# Reading a nanobody interface on a CdiI immunity protein

The target is a CdiI immunity protein domain-containing protein from Mixta, possibly just one domain of it.

Target sequence: MSNENYPSMREFFDIIWGPTSSDSFGFSYPEMVSTYINSVGRDEYLDYIIADIDKFLKEHPENASASVAFDALFSLPGFSLRFPPTLTVFLTWLSSYLKELAQQ

Starting nanobody (VHH) sequence: QVQLQESGGGLVQPGGSLRLSCAASGSTSDIFAMGWYRQAPGKQREQVATIVTPTITDYADSVKGRFTISRDNAKNTVYLQMNSLKPEDTAVYYCNAVKLLRGPGYEESWGQGTQVTVSS

Backbone model:
């Protein structure tokens, strides 16, 4: 419970890319996201994930501080380095991609 | 593999402009992002600009408003328009490309770099 401010984003990342996740998806990052969202449905849950990502980006506009906060949120040093080209660019793309999926 | 070739570097006076180009060749169909990084002598390599789509870009604070990144997907080429150049912009500029792999992970490719020198 290190940070209550982004609960839906935290759960989303834990499920798809967290330490207990598995490579059984066998997909690229966009495919992992779309496969998961298709499996759980496009409802208010997706909106909460998007809102958390957008809030995180607003509160951490610079990649260096965002990366520190992100790694602390998951208690995983270096976790932010898994999301190229920088964490903030990746999250900006992810928010846009999820908004696109919400319209389908 | 992706091969990256930079061009457009050179010597320019303060206040001048340069346009860098980076052509990608090889396995380019799955490039997720491209960008420009720079390294001055005695300093760490730093991000200058990154592009995913025409509307998803990012810039270092030191270059915002002066530099513009753009991408021509048909040519697999990324550009960096550098205006209002300062001596502090002197560095080797490296092109970068990121591919997202099937299975967790990604692959980065780097060019050999092009020198930009801003001096009177």
């Amino acid at each position: 419970m290190s940070n209550e401010n982004y609960p839906s984003m935290r759960e989303f990342f834990d499920i798809i890319w967290g330490p207990t996740s598995s490579d059984s998806f066998g997909f690229s990052y966009p495919e992992m996201v779309s496969t998961y969202i298709n499996s759980v449905g496009r409802d208010e849950y997706l909106d909460y994930i998007i809102a958390d990502i957008d809030k995180f980006l607003k509160e951490h506009p610079e990649n260096a501080s965002a990366s520190v906060a992100f790694d602390a949120l998951f208690s995983l040093p270096g976790f932010s380095l898994r999301f190229p080209p920088t964490l903030t660019v990746f999250l900006t793309w992810l928010s846009s991609y999820l908004k696109e999926l919400a319209q389908q | 593999q992706v091969q990256l070739q930079e061009s457009g570097g050179g010597l320019v006076q303060p206040g001048g402009s340069l346009r860098l180009s980076c052509a990608a060749s090889g396995s380019t169909s799955d490039i997720f992002a491209m960008g420009w990084y720079r390294q001055a002598p005695g300093k760490q390599r730093e991000q200058v600009a990154t592009i995913v789509t025409p509307t998803i870009t990012d810039y270092a604070d030191s270059v915002k408003g002066r530099f513009t990144i753009s991408r021509d997907n048909a040519k697999n080429t990324v550009y960096l328009q550098m205006n209002s150049l300062k001596p502090e912009d002197t560095a080797v500029y490296y092109c970068n490309a990121v591919k997202l792999l099937r299975g967790p992970g990604y692959e980065e490719s780097w060019g050999q770099g092009t020198q930009v020198t801003v001096s009177s």

Residues are numbered sequentially along each chain, without an antibody numbering scheme. All structures and binding effects here are computed predictions, and none has been measured.

The site joins two stretches of the target, S21 to M32 and L81 to S96, each part helix and part loop. In the starting model, binder F32 in CDR1 and V52 and I56 in CDR2 gather around target W93, while binder T50 and D58 touch target V89. From CDR3, V98 lies against target P84 and P85, and L100 against Y29, P30 and P84. Binder R102 forms a salt bridge with target E31.

Each step mutates the parent sequence, meaning the best design so far.

## Step 1: F32->V and I56->V

The pair F32->V and I56->V, compared with the parent sequence, is predicted to reduce affinity sharply. In the parent, both binder residues rest on target W93, and I56 also touches T92. The variant has no reliable docked structure. Valine is hydrophobic but smaller than either original residue, so it may leave the tryptophan poorly covered. This step cannot divide the blame, and both mutations are dropped.

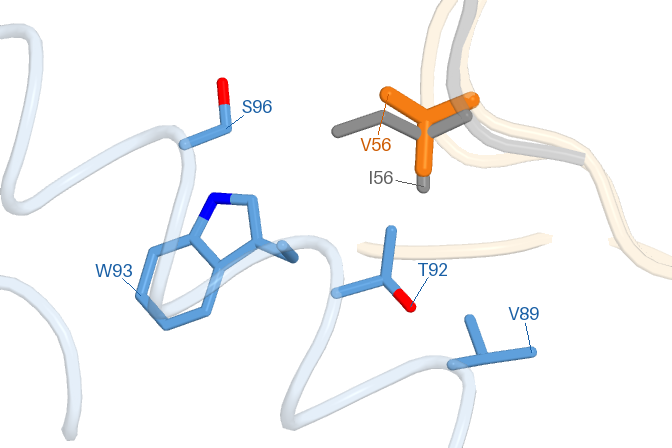
I56->V laid onto the parent's pose near target V89, T92, W93 and S96, with the old side chain gray, the new one orange and target residues blue. These views use one predicted model apiece and draw its polar contacts as dashes; the text counts only contacts that most of the models share.

## Step 2: I56->E

What I56->E does to predicted binding is weaken it. The glutamate keeps this CDR2 position against target T92 and W93 and adds a hydrogen bond to S96, with several contacts rearranging elsewhere. Partly burying a carboxylate means stripping away water, a cost that one hydrogen bond probably does not repay. I56 stays.

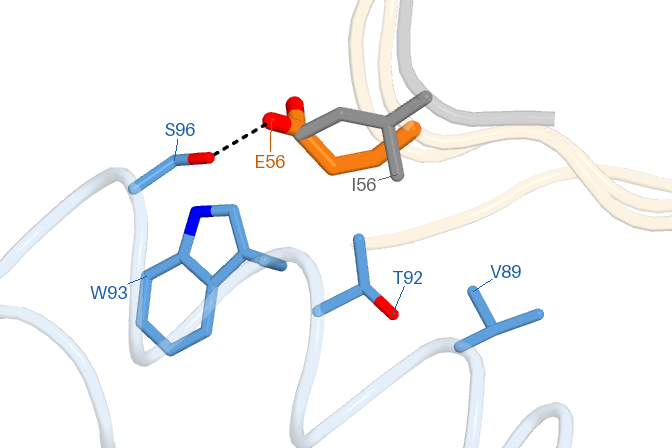
I56->E beside target V89, T92, W93 and S96.

## Step 3: F32->S and G105->K

Flag on F32->S with G105->K: a large predicted affinity loss. Binder F32 had leaned on target W93, while G105 in CDR3 only grazed Y29. No dependable pose emerges for the variant. Losing the aromatic ring is a plausible cause, but the added lysine could also contribute. Neither mutation is kept.

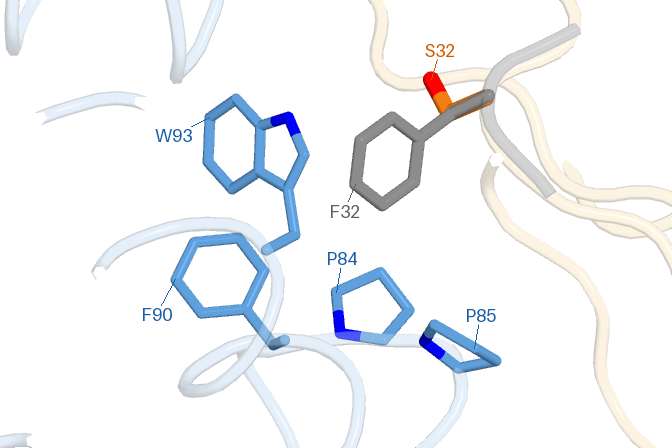
F32->S laid onto the parent's pose, with target P84, P85, F90 and W93.

## Step 4: I56->Y

The predicted binding outcome for I56->Y, against the parent sequence, is a large loss. Isoleucine's contacts with target T92 and W93 give way to an uncertain pose. An aromatic ring can pair well with tryptophan, but only if there is room at the right angle. The compact, branched isoleucine may fit where a long, rigid tyrosine cannot, and it is retained.

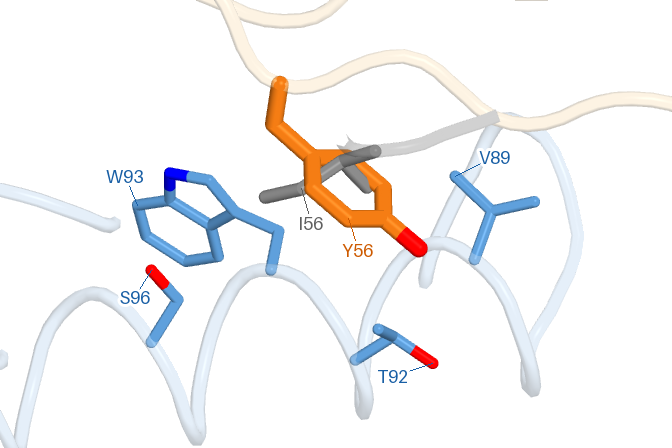
I56->Y with target V89, T92, W93 and S96.

## Step 5: F32->D

F32->D is predicted to reduce affinity greatly relative to the parent sequence. The modeled complex is too uncertain to assign new contacts. Aspartate removes the ring that met target W93 and brings a charge to a largely nonpolar patch, and either could be costly. The mutation is discarded.

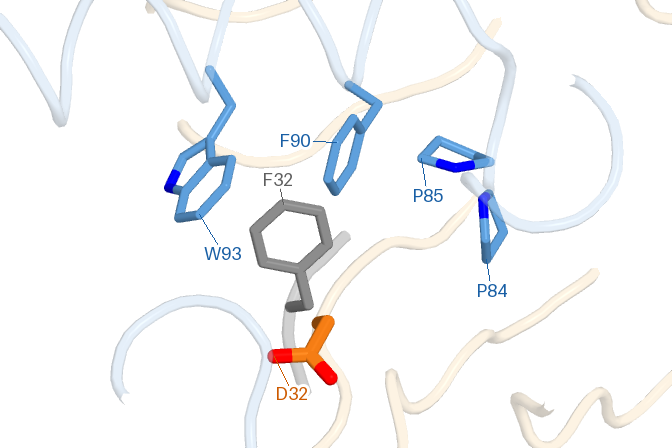
F32->D near target P84, P85, F90 and W93.

## Step 6: L101->S and G105->I

What L101->S and G105->I together do to modeled binding is weaken it. Binder L101 had only brushed target F27 and S28, whereas S101 sits against F27. Position 105 trades a faint touch on target Y29 for contact with R82, and the whole pose moves.

Both mutated residues make firmer contacts, yet the design fares worse. Replacing glycine with a branched residue may restrict the CDR3 backbone, though the two mutations cannot be separated here. The parent sequence stands.

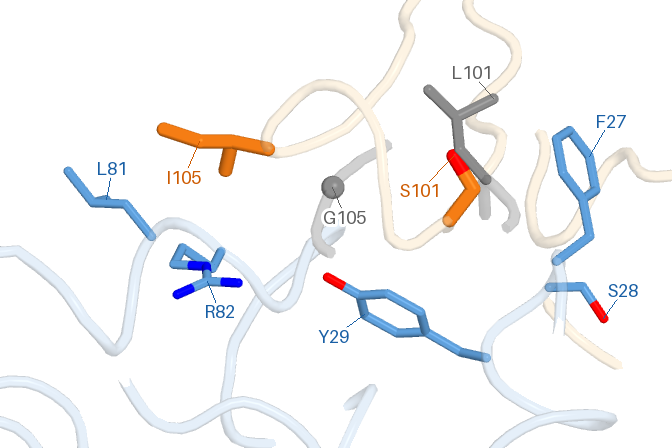
L101->S and G105->I, with the old binder laid onto the new pose, beside target F27, S28, Y29, L81 and R82.

## Step 7: G105->D

Flag on G105->D: a predicted drop in affinity. Glycine's light touch on target Y29 disappears, and the aspartate finds no lasting partner. Nearby, binder R102 picks up target F27 while binder L100 loses P30. The side chain seems to offer nothing in return for the backbone freedom that glycine gave, so it is not kept.

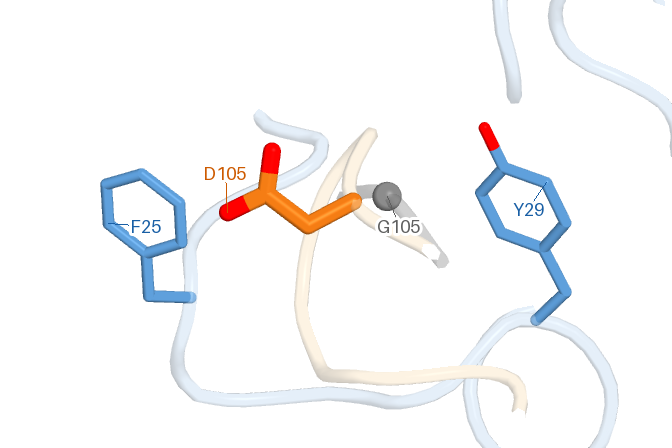
G105->D with target F25 and Y29.

## Step 8: G105->R

The computed binding outcome for G105->R, compared with the parent sequence, is a loss. Arginine only skims target Y29, as glycine did, and binder R102 again gains F27. These contacts do not explain the decline. Since both charges fare worse here, the likelier inference is that the loop benefits from glycine's small size or flexibility. G105 remains.

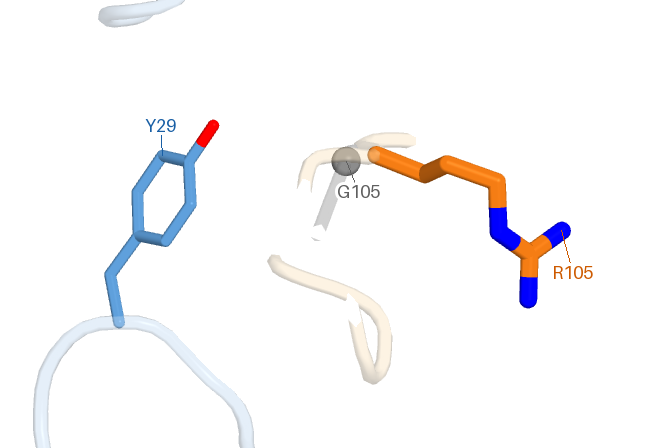
G105->R beside target Y29.

## Step 9: F32->S

F32->S alone, compared with the parent sequence, is predicted to cut affinity steeply. With the ring gone from target W93, no trustworthy pose is found. This mutation is therefore enough to produce a loss like that of step 3, without the lysine. Serine is neutral, which also suggests that aspartate's trouble in step 5 went beyond charge. F32 stays.

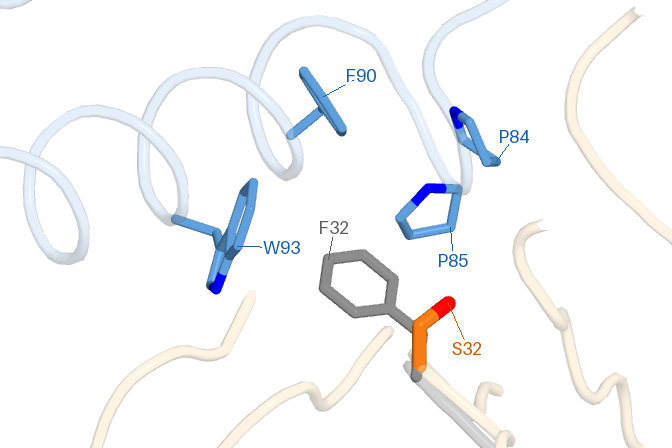
F32->S laid onto the parent's pose, near target P84, P85, F90 and W93.

## Step 10: V52->P

What V52->P does to predicted binding is weaken it severely. Binder V52 had pressed against target W93, and the proline variant does not settle into a credible pose. Proline is similar to valine in size, but it constrains the backbone and lacks an amide hydrogen. It may distort CDR2, which also carries I56. The valine is kept.

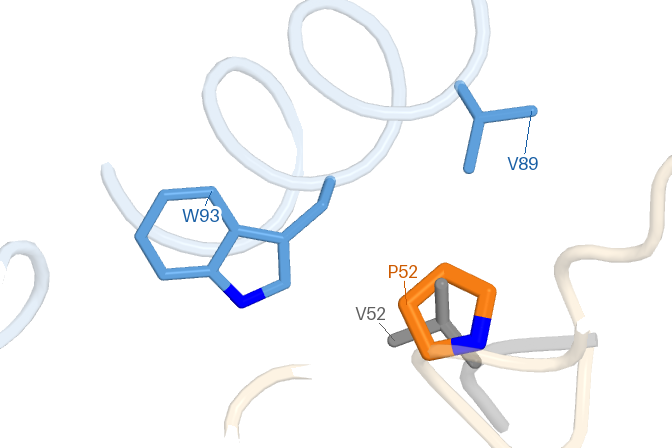
V52->P with target V89 and W93.

## Step 11: F32->V

Flag on F32->V by itself: a major loss of predicted affinity. Once more, removing the phenylalanine from target W93 leaves the docking unresolved. This is enough to account for step 1, so the effect of I56->V remains unknown.

Valine, serine and aspartate differ in polarity, but all are smaller than phenylalanine and none is aromatic. The position appears to need the ring's reach or flat face, and F32 is retained.

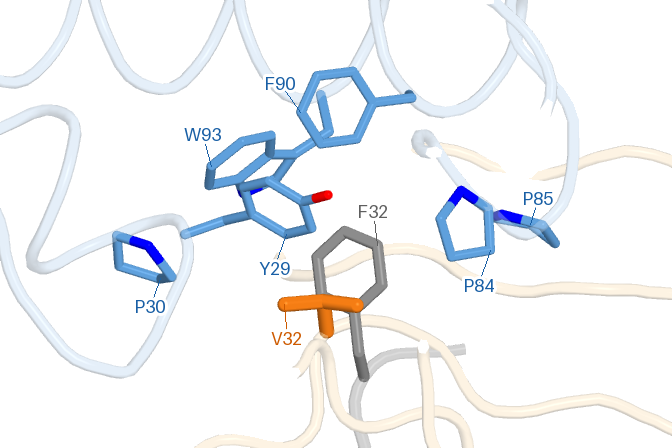
F32->V among target Y29, P30, P84, P85, F90 and W93.

## Step 12: G103->N

The predicted binding outcome for G103->N, measured against the parent sequence, is a gain. Binder G103 had made a backbone hydrogen bond with target F27, whereas N103 has no persistent target contact. Elsewhere, binder L100 gains a backbone hydrogen bond with target Y29 and contact with F90, and binder V52 reaches P85. Binder T50 loses target V89, V98 loses P85, and L100 loses P30.

Asparagine tolerates some of the unusual backbone angles that glycine adopts, so it may favor a useful CDR3 shape. However, the same L100 contacts appeared in steps 2 and 6, which both fared worse, so they cannot explain the gain alone. This variant becomes the parent sequence.

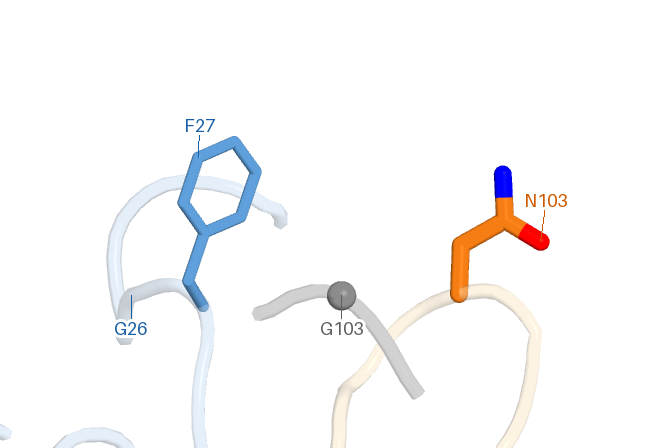
G103->N beside target G26 and F27.

## Step 13: V98->L

V98->L, compared with the new parent sequence, is predicted to enhance affinity. At the base of CDR3, valine touched only target P84, while leucine spans P84 and P85. Binder A33 gives up its own contact with P85. Proline rings offer a nonpolar surface, which the longer leucine probably covers better. L98 is carried forward with N103.

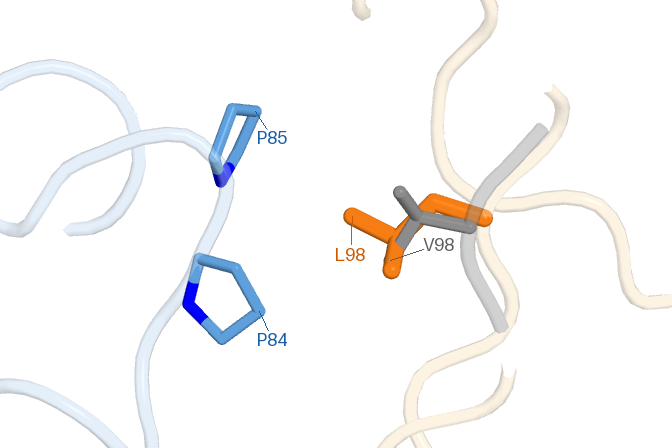
V98->L with target P84 and P85.

## Step 14: L100->Q

What L100->Q does to modeled binding is weaken it drastically. Leucine lay against target Y29, P84 and F90 and made a backbone hydrogen bond with Y29. Glutamine instead hydrogen-bonds to the backbone of target F27 and Y29 and touches S28 and Y29, leaving P84 and F90 behind.

The pose changes too. Binder F32 gains target Y29 and P84, and A33 regains P85, but L101 loses S28 and R102 loses its hydrogen bonds to S21 and the S22 backbone. Leucine probably acts as a hydrophobic anchor that positions the rest of the loop, and it stays.

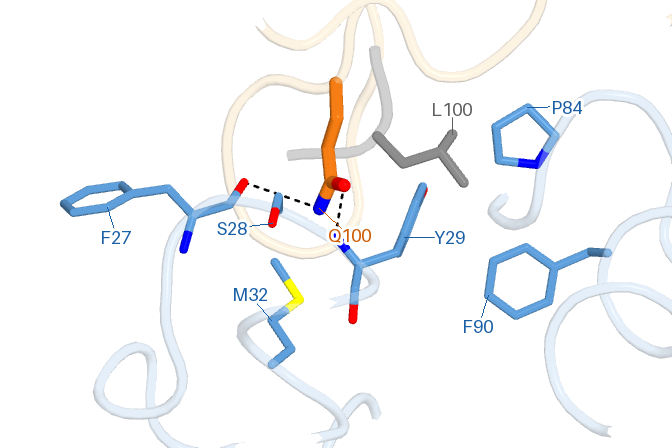
L100->Q among target F27, S28, Y29, M32, P84 and F90.

## Step 15: D58->L and Y106->N

Flag on D58->L with Y106->N: a predicted affinity gain. Binder position 58 in CDR2 still touches target V89, and position 106 in CDR3 still touches P84, while binder L98 loses P85.

The mutated residues keep their partners, so the contacts say little about the gain. Leucine should be a better neighbor for valine than a charged aspartate is, and asparagine reaches P84 with less bulk than tyrosine. Neither can be credited separately, and both enter the parent sequence.

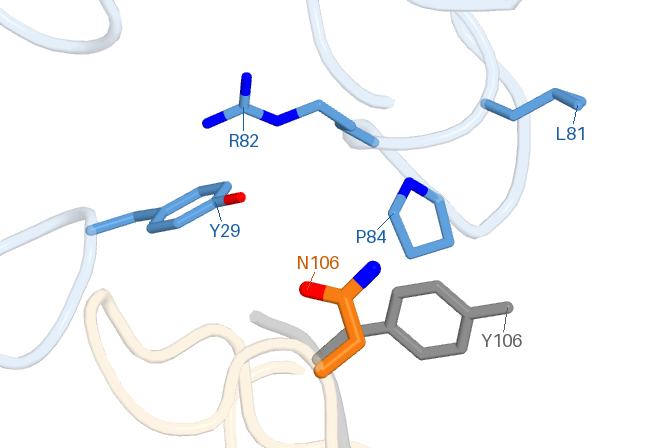
Y106->N with target Y29, L81, R82 and P84.

## Step 16: L58->D and L98->V

The expected binding outcome for L58->D with L98->V, relative to the parent sequence, is a loss. Both mutations restore starting residues. Binder D58 still meets target V89, but V98 only just reaches P84. Binder N106 also loses P84, while A33 regains P85.

Thinner coverage of P84 agrees with the lesson of step 13, and returning a charge beside V89 may add to the cost. Their shares are unknown, and both leucines are kept.

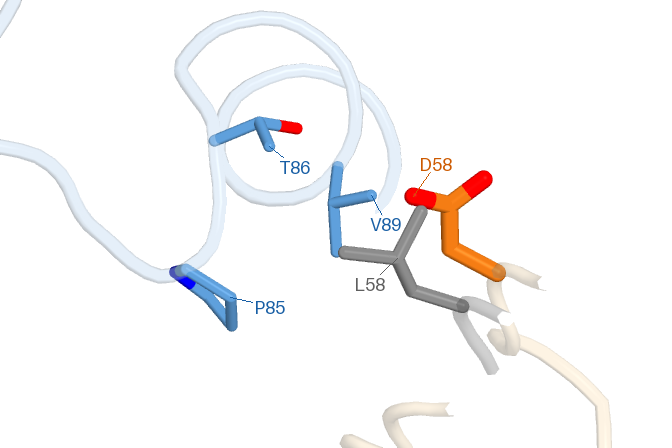
L58->D near target P85, T86 and V89.

## The resulting design

The best design is the one from step 15, carrying D58->L, V98->L, G103->N and Y106->N. It is predicted to bind far better than the starting nanobody, and its interface is modeled with confidence.

Final sequence: QVQLQESGGGLVQPGGSLRLSCAASGSTSDIFAMGWYRQAPGKQREQVATIVTPTITLYADSVKGRFTISRDNAKNTVYLQMNSLKPEDTAVYYCNALKLLRNPGNEESWGQGTQVTVSS

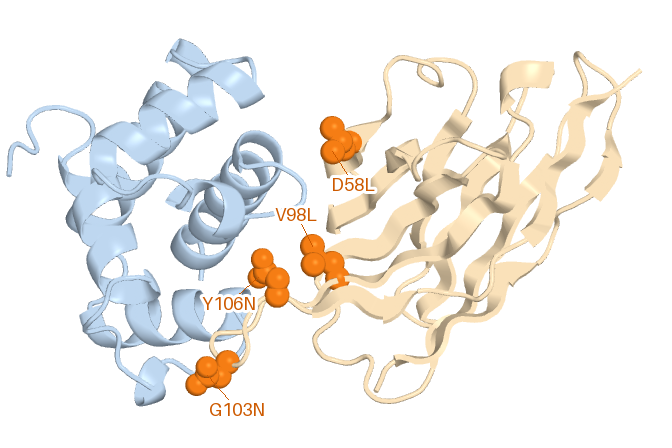
The whole final complex, with the target pale blue, the binder pale orange and side chains that differ from the start as orange spheres.

## What this target wants from a binder

The predictions favor a hydrophobic core around target W93, F90 and the two prolines P84 and P85. In the final model, binder F32 supplies a large aromatic ring against target P30, F90 and W93. Binder V52 and I56 flank W93 with compact, branched side chains. Leucine is favored at binder position 98, against target P84, and at 100, against Y29, P84 and F90. Binder L58 on target V89 and N106 on P84 are supported as a pair.

Polar contacts cluster at the target's S21 to Y29 stretch. Binder R102 forms a salt bridge with target D23 and hydrogen bonds with S21 and the backbone of S22, G26 and F27, although no step tests replacing it. The predictions also prefer asparagine at binder position 103 and glycine at 105, probably for the shape they allow CDR3 to take.

They argue against small replacements for binder F32, proline at 52, glutamate or tyrosine at 56, glutamine at 100, and either charge at 105. On this surface, the models favor keeping a snug nonpolar fit over trading it for an extra hydrogen bond.